# A nanobody against a Brevundimonas nuclear transport factor 2 family protein

The target is a nuclear transport factor 2 family protein from Brevundimonas.

Target sequence: MIAAALISALTVCEPGAVARTAAEAVDAFMAAYNARDLAAAEAVISPGARIGLGAGLQMTGADLIGNYRTHIFLTEPAYVMRPLQQLAVGDTVAQTEAFTGGPQGTFTGLTVYRVKDGCIVEMSVNT

Starting nanobody, numbered sequentially along its chain: DVQLQASGGGSVQAGGSLRLSCVASQNNVIFIYAGWYRQVPGSQRERVALIFLNRPTAAGSVEGRFTISRDNAKNSIYLQMNNLKPEDSAVYYCRAPGGGDYWGQGTQVTVSS

Co-folded model of the target and the binder:
Amino acid sequence: MIAAALISALTVCEPGAVARTAAEAVDAFMAAYNARDLAAAEAVISPGARIGLGAGLQMTGADLIGNYRTHIFLTEPAYVMRPLQQLAVGDTVAQTEAFTGGPQGTFTGLTVYRVKDGCIVEMSVNT
Amino acid sequence: DVQLQASGGGSVQAGGSLRLSCVASQNNVIFIYAGWYRQVPGSQRERVALIFLNRPTAAGSVEGRFTISRDNAKNSIYLQMNNLKPEDSAVYYCRAPGGGDYWGQGTQVTVSS
Repeated sequence: MIAAALISALTVCEPGAVARTAAEAVDAFMAAYNARDLAAAEAVISPGARIGLGAGLQMTGADLIGNYRTHIFLTEPAYVMRPLQQLAVGDTVAQTEAFTGGPQGTFTGLTVYRVKDGCIVEMSVNT
Repeated sequence: DVQLQASGGGSVQAGGSLRLSCVASQNNVIFIYAGWYRQVPGSQRERVALIFLNRPTAAGSVEGRFTISRDNAKNSIYLQMNNLKPEDSAVYYCRAPGGGDYWGQGTQVTVSS
């Protein structure tokens, strides 16, 4: 069994399962989200990832995937995230993102990602 | 399962204020993407306020008068309605995603001239 075939069969991101840089992991997440590809999103976001949204609101990566599955991907199909600028240093990626196509119009956020061995393990979303 | 309970409706004279509340029972996906909707008989529900990624937004028809907010410690969202007009009379529903598409039971707002 080759590593690529094993990785393509996984629905959960395990650190070390996919060799990629932090920037590549964030790029894969953006592509998965915008394609509404739930399996691809699960393959890049650790289920135990810590997702911070500010004002004390926190969730896990599993919670975020659940919200995509049940609401965002279904109820807001036109609502997309466009990467604008990206800065990557080691396991950290800071990225500005435009959210478009939703009822709030267009707005910009800054997300700081932490990536461990090819998986997003932390996300701090600032809008 | 997320269970949403809406409250705070009532009767008020035009120009008055009301504050609606919506409490979720249990859920770690509480109010990441949440809104307030209203419905008059014979019409579809319309969204009047939305909060997503800590960005509150109000519909143009109520902009400057209605404000959505969230209190994570109380597992709640609110709708502050100021300068109420007779056309704001409706049943108001909260909505939040989670393991499903969850709606509150509704709370009646009646604004008399």

All structures and binding effects described here are computed, and only experiments could confirm them.

## The CDR loops and the target's helical face

The first trial puts leucine in place of the binder's Ile32 in CDR1, and serines in place of Gly98 and Gly99 in CDR3. Ile32 rests against target Leu53, Met59 and Asn67; Gly98 makes a backbone hydrogen bond to target Thr70, which Gly99 grazes. The swaps are predicted to strengthen binding, and the variant becomes the working design. Leu32 and Ser98 keep the old contacts, while the binder's Pro97 gains a backbone bond to target Asn67. The serines may steady a flexible loop.

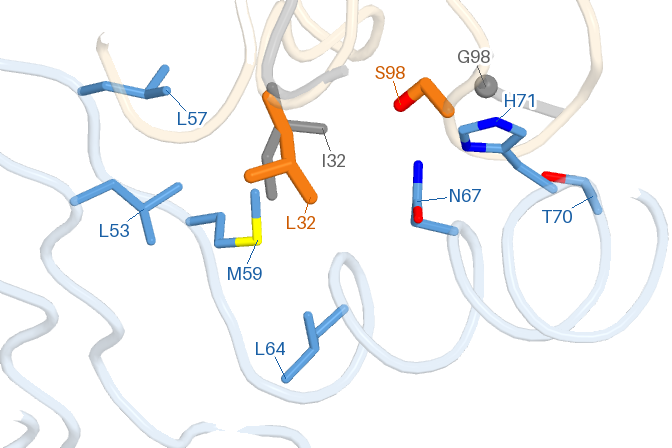
Leu32 and Ser98 near target Leu53, Met59, Asn67 and Thr70, with old side chains gray, new ones orange and target residues blue. Each close-up shows one of several predicted models, with close polar atoms joined by dashes; the discussion ignores those that don't recur across predictions.

Next come tryptophan in place of Ile30, valine for Ala34, histidine for Phe52 in CDR2 and threonine for Pro97. Ile30 touches target Met59, Phe52 target Tyr79, and Pro97 target Asn67 and His71; Ala34 has no stable partner. This set is expected to enhance affinity and is carried forward. Trp30 meets target Gln58 and bonds to its backbone. His52 hydrogen-bonds to target Tyr79 and Gln104 and touches Ile72, while Thr97 bonds to target Asn67 and His71. Matching polar partners plausibly outweighs the lost bond between binder Tyr33 and target Glu76, though no swap is isolated.

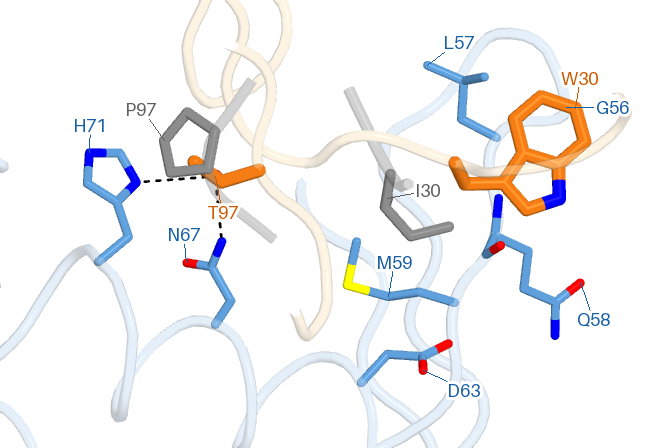
Trp30 and Thr97 in place of isoleucine and proline, with target Gln58, Met59, Asn67 and His71.

The third trial introduces serine in place of Thr97, threonine for Ser99 and glutamine for Gly100. Thr97 holds the two bonds just described, Ser99's backbone bonds to target Thr70, and Gly100 skims that residue. The result is computed to be unfavorable, so the working design stands. Ser97 keeps the bond to target His71 but loses Asn67, a possible cost that Thr99's new contact with target Gly66 may not repay.

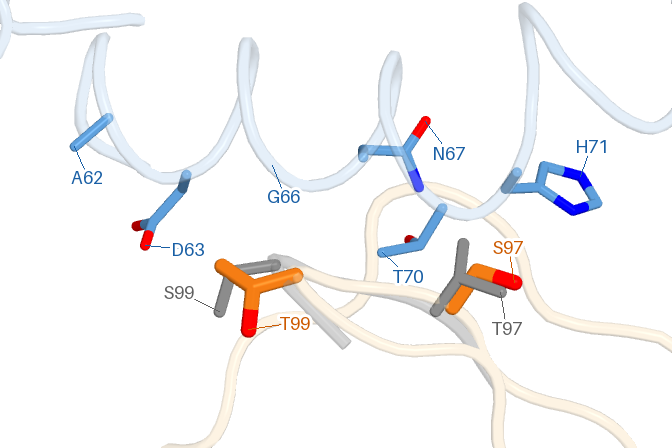
Ser97 and Thr99 beside target Gly66, Asn67, Thr70 and His71.

Threonine in place of Ser99 returns with glutamate for Tyr33, which leans on target His71, and glutamine for Arg95, which brushes target His71 and Thr75. Predicted binding is essentially unchanged, and the swaps are not kept. Thr99 again reaches target Gly66, whereas Glu33 and Gln95 make little or no contact. Neither original side chain therefore appears essential.

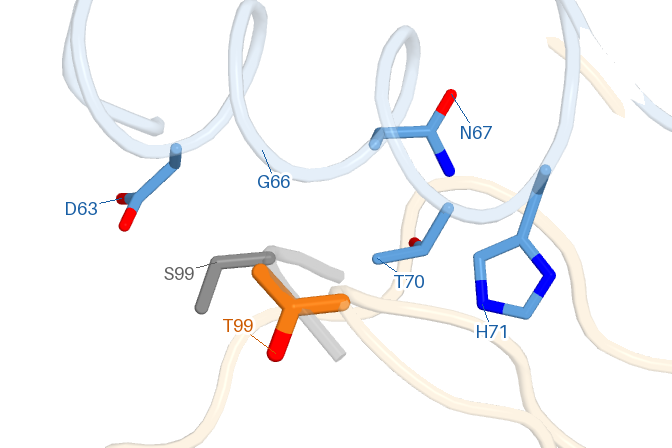
Thr99 in place of serine, near target Gly66 and Thr70.

## CDR1, CDR2 and the target's strands

The fifth trial places tyrosine at Leu32, methionine at Leu53 and aspartate at Thr57. Leu32 lies against target Leu53, Met59 and Asn67; the binder's Leu53 nestles against target Phe99 and Phe107; Thr57 hydrogen-bonds to target Gln104. These swaps are predicted to weaken binding and are dropped. Tyr32 adds target Ile72 and Met53 adds target Val125, but Asp57 loses the Gln104 bond. A charge left without a partner may cancel the extra packing.

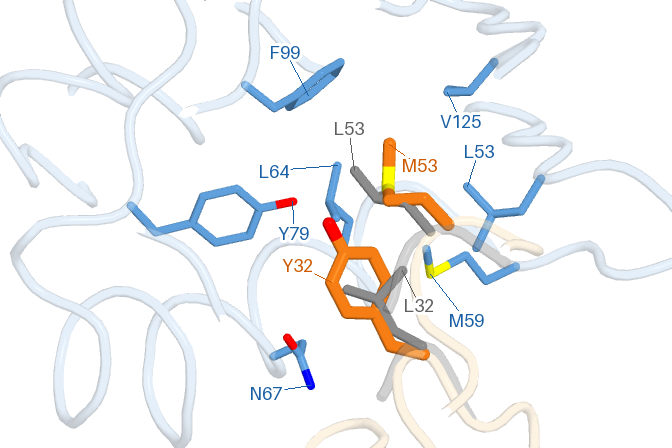
Tyr32 and Met53 in place of leucines, among target Leu53, Met59, Phe99 and Val125.

Phenylalanine then replaces both Tyr33, beside target His71, and Ser99, bonded to target Thr70, while serine replaces Thr97 at target Asn67 and His71. Expected affinity stays about level, leaving the working design in place. Phe33 spreads onto target Ile72, Tyr79 and Pro103, and Phe99 reaches target Asp63. Ser97 keeps both bonds this time, suggesting that a small hydroxyl side chain can suffice.

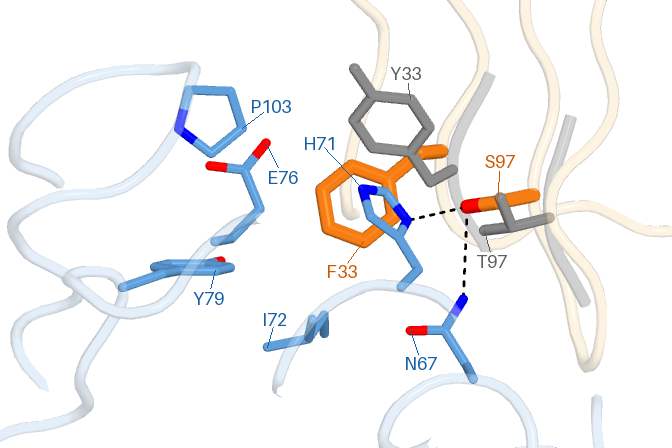
Phe33 and Ser97 with target Asn67, His71, Ile72, Tyr79 and Pro103.

The seventh trial puts glycine in place of His52, the partner of target Ile72, Tyr79 and Gln104, and of Asn54, which grazes target Leu53. The pair is expected to reduce affinity and is set aside. Both glycines make backbone bonds to target Gln104, and binder Tyr33 takes over the Tyr79 bond. However, binder Arg55 leaves target Phe107 and Thr127, and Thr57 loses its hydrogen bond, suggesting that a more flexible CDR2 settles differently.

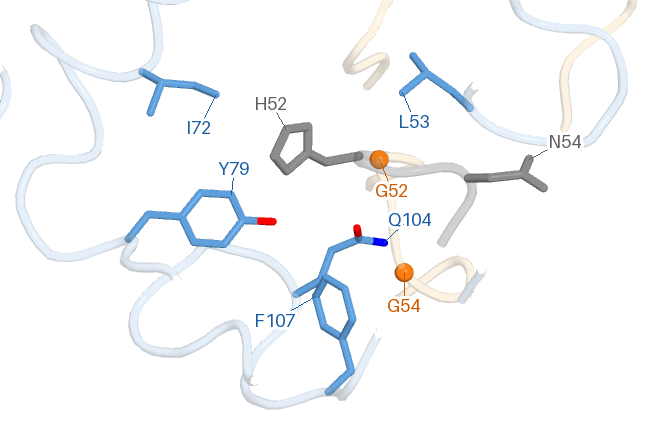
Gly52 and Gly54 in place of histidine and asparagine, near target Tyr79, Gln104 and Phe107.

Leucine is tried next in place of His52, the partner of target Tyr79, together with tyrosine for Arg95 and leucine for Asp101, both only lightly touching the target's helical face. The combination is computed to be strongly unfavorable and is discarded. No reliable binding arrangement emerges, so new contacts cannot be read. Leucine could not supply histidine's side-chain hydrogen bond, but either CDR3 swap might also contribute.

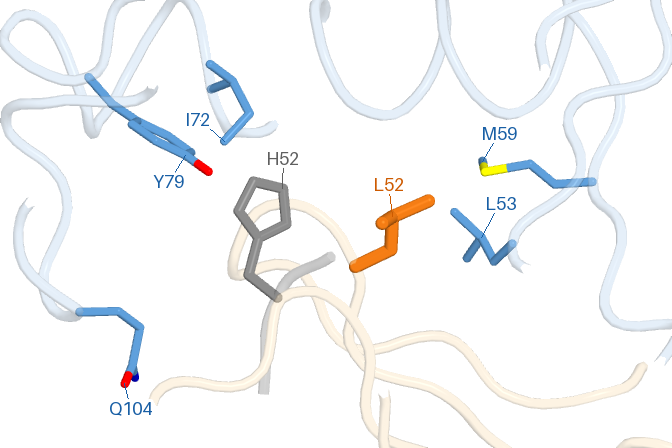
Leu52 in place of histidine, with target Ile72, Tyr79 and Gln104.

The ninth trial uses glutamine in place of Leu53 and Thr97, serine for Arg95 and threonine for Ser99. The binder's Leu53 sits on target Phe99 and Phe107, while the other three face target residues among Asn67, Thr70, His71 and Thr75. Binding is predicted to weaken sharply, and the working design remains. The complex cannot be modelled with confidence. A polar amide is probably ill suited to the two aromatic rings, though its effect is not separated here.

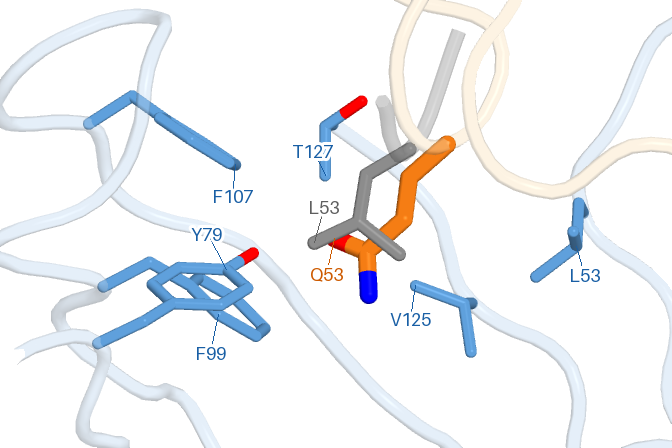
Gln53 in place of leucine, beside target Phe99, Phe107, Val125 and Thr127.

Arginine in place of Leu32 and Ser99 then accompanies phenylalanine for Tyr33 and leucine for Arg55. Leu32 occupies the patch around target Met59, Tyr33 and Ser99 meet target His71 and Thr70, and Arg55 lies along target Phe107 and Thr127. Expected affinity falls steeply, so none is retained. The binder's placement is again uncertain; forcing a charge into position 32's largely nonpolar surroundings is one plausible cause.

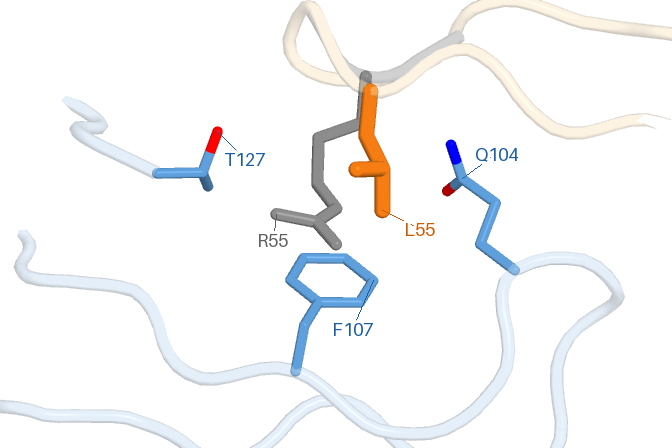
Leu55 in place of arginine, with the variant laid onto the earlier design's pose near target Gln104, Phe107 and Thr127.

## Around target Pro103, Gln104 and Gln58

The eleventh trial pairs phenylalanine in place of Tyr33, next to target His71, with valine for Leu50, which touches target Pro103 and Gln104. The computed effect is roughly neutral, and the working design is unchanged. Val50 preserves both contacts and Phe33 adds target Pro103, so both positions seem to accept conservative swaps.

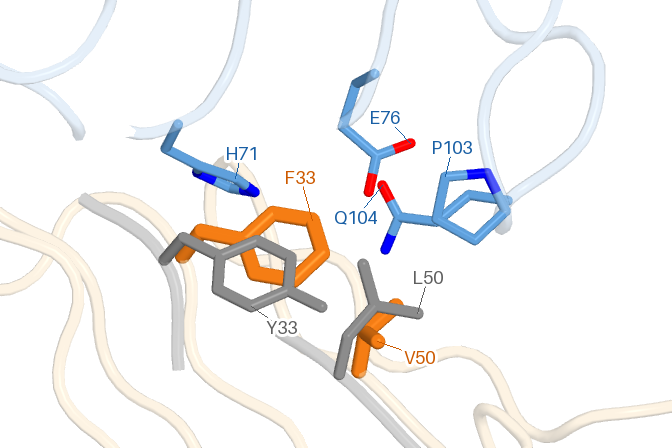
Val50 and Phe33 near target His71, Pro103 and Gln104.

Valine next takes the place of Trp30, which touches and bonds to target Gln58, and tyrosine replaces Ala58, which has no lasting contact. This pair is predicted to strengthen binding and becomes the working design. Val30 rests on target Leu57 and Gln58, and the binder's Leu53 regains target Val125 and Thr127, although His52 gives up target Ile72 and Gln104. The smaller residue may let the binder seat better, but Tyr58 could act indirectly despite lacking a stable target partner.

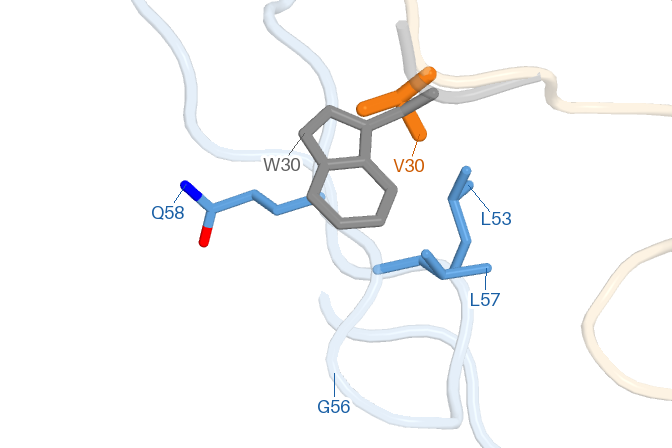
Val30 in place of tryptophan, beside target Leu57 and Gln58.

The thirteenth trial puts glycine in place of His52, still bonded to target Tyr79, and aspartate in place of Asn54, which skims target Leu53, Gly54 and Ala55. The pair is computed to be unfavorable and is left behind. Asp54 reaches target Gln104 and Phe107, but the binder's Leu53 loses target Val125 and Thr127, and the salt bridge from framework Arg47 to target Glu76 disappears. Removing the ring may again displace CDR2.

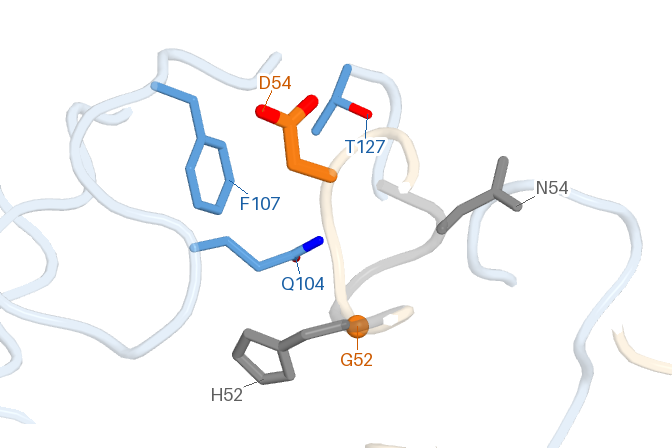
Gly52 and Asp54 near target Gln104, Phe107 and Thr127, with the old binder laid onto the new pose.

## The target's helix and neighboring surfaces

Phenylalanine in place of Leu32, at the target's Met59 patch, is combined with arginine for Pro56, lysine for Arg95 and valine for Ser99. Pro56 and Arg95 make only glancing contacts, whereas Ser99 touches target Asp63 and Gly66 and bonds to Thr70. The set is expected to reduce affinity greatly and is not adopted. Phe32 gains target Leu64, but Val99 loses the Thr70 bond, Thr97 loses its bond to target Asn67, and the Arg47 salt bridge breaks. These polar losses likely outweigh the added packing.

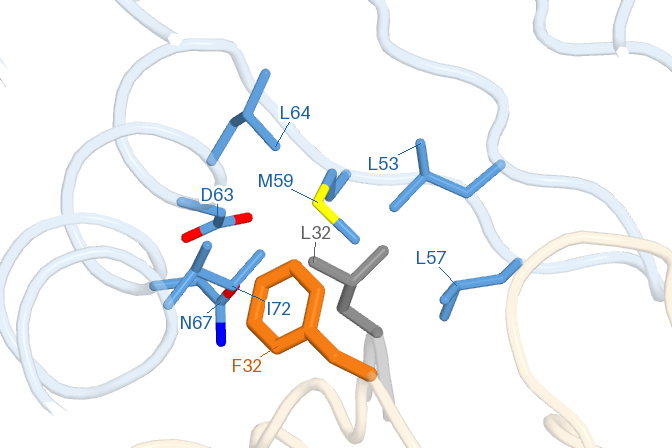
Phe32 in place of leucine, among target Leu53, Met59, Leu64 and Asn67.

The fifteenth trial sets tyrosine in place of Leu32, in the same patch, and histidine in place of Ser98, whose backbone now bonds to target Asn67. Predicted binding hardly moves, so the working design stays. Tyr32 adds target Leu64 and Ile72; His98 keeps the backbone bonds, touches target Met59 and bonds to Asp63. There is apparently room for a ring at position 32, but the contacts do not explain why these gains bring no benefit.

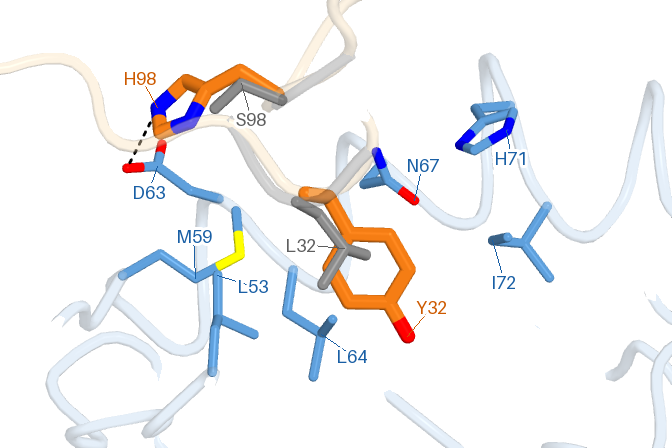
Tyr32 and His98 with target Met59, Asp63, Leu64, Asn67 and Ile72.

Isoleucine in place of Thr97, threonine for Ser98 and lysine for Ser99 then alter the stretch that bonds to target Asn67, Thr70 and His71. The swaps are predicted to weaken binding markedly and are dropped. Ile97 still touches target His71 but has no hydroxyl to bond with, Thr98 trades target Asn67 for Thr70, and the Arg47 salt bridge is lost. The loop's hold on Asn67 appears important.

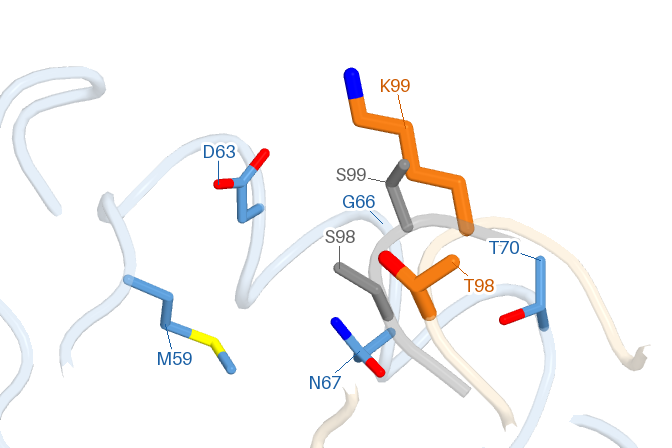
Thr98 and Lys99 in place of serines, beside target Gly66, Asn67 and Thr70.

The seventeenth trial puts tyrosine in place of His52, bonded to target Tyr79, and aspartate in place of Asn54, at the edge of target residues 53 to 55. The outcome is computed to be strongly unfavorable, and neither is kept. Tyr52 touches target Ile72, Tyr79 and Gln104 but makes no Tyr79 hydrogen bond, while the binder's Leu53 loses target Val125 and Thr127. The larger ring may shift the loop, although Asp54 could share the responsibility.

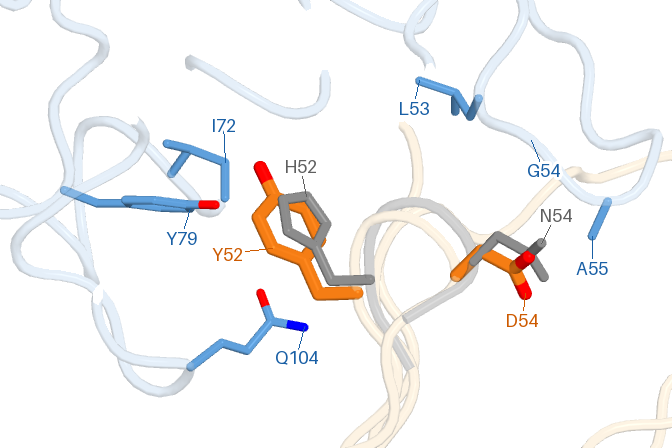
Tyr52 and Asp54 near target Leu53, Ala55, Ile72, Tyr79 and Gln104.

## What the target asks of a binder

The best design comes from the twelfth trial and carries Val30, Leu32, Val34, His52, Tyr58, Thr97, Ser98 and Ser99. It is predicted to bind far more strongly than the starting nanobody, with moderate confidence in the modelled interface.

Final sequence: DVQLQASGGGSVQAGGSLRLSCVASQNNVVFLYVGWYRQVPGSQRERVALIHLNRPTYAGSVEGRFTISRDNAKNSIYLQMNNLKPEDSAVYYCRATSSGDYWGQGTQVTVSS

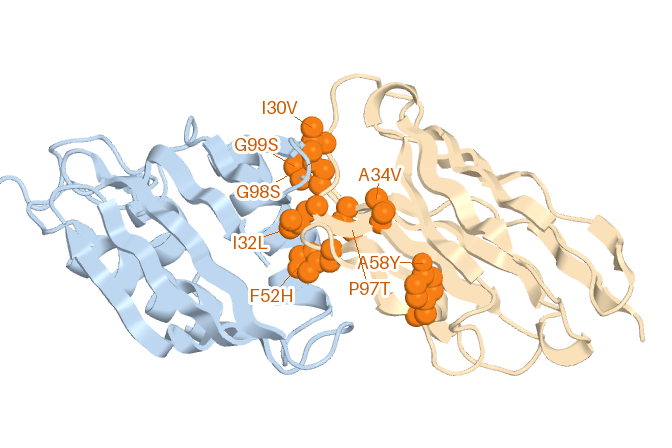
The final complex, with the target pale blue, the binder pale orange and side chains that differ from the start as orange spheres.

The predictions favor aliphatic side chains at three binder positions: valine at 30 against target Leu57 and Gln58, leucine at 32 against target Leu53 and Met59, and leucine at 53 against target Phe99, Phe107, Val125 and Thr127. They favor polar partners elsewhere: His52 for target Tyr79, Thr57 for target Gln104, Arg47 for target Glu76, and a small hydroxyl side chain at 97 for target Asn67 and His71. Serines at 98 and 99 support backbone bonds to the same helix, and Arg55 covers target Phe107. Positions 33 and 50 appear more forgiving.

Because the swaps came in groups, the cautions are provisional. The predictions argue against replacing His52, putting charge at 32 or 57, placing a polar amide at 53, or removing the hydroxyl at 97. Extra bulk offers little expected gain, particularly when it comes with the loss of the Asn67 bonds, the Glu76 salt bridge or the close fit of the binder's Leu53.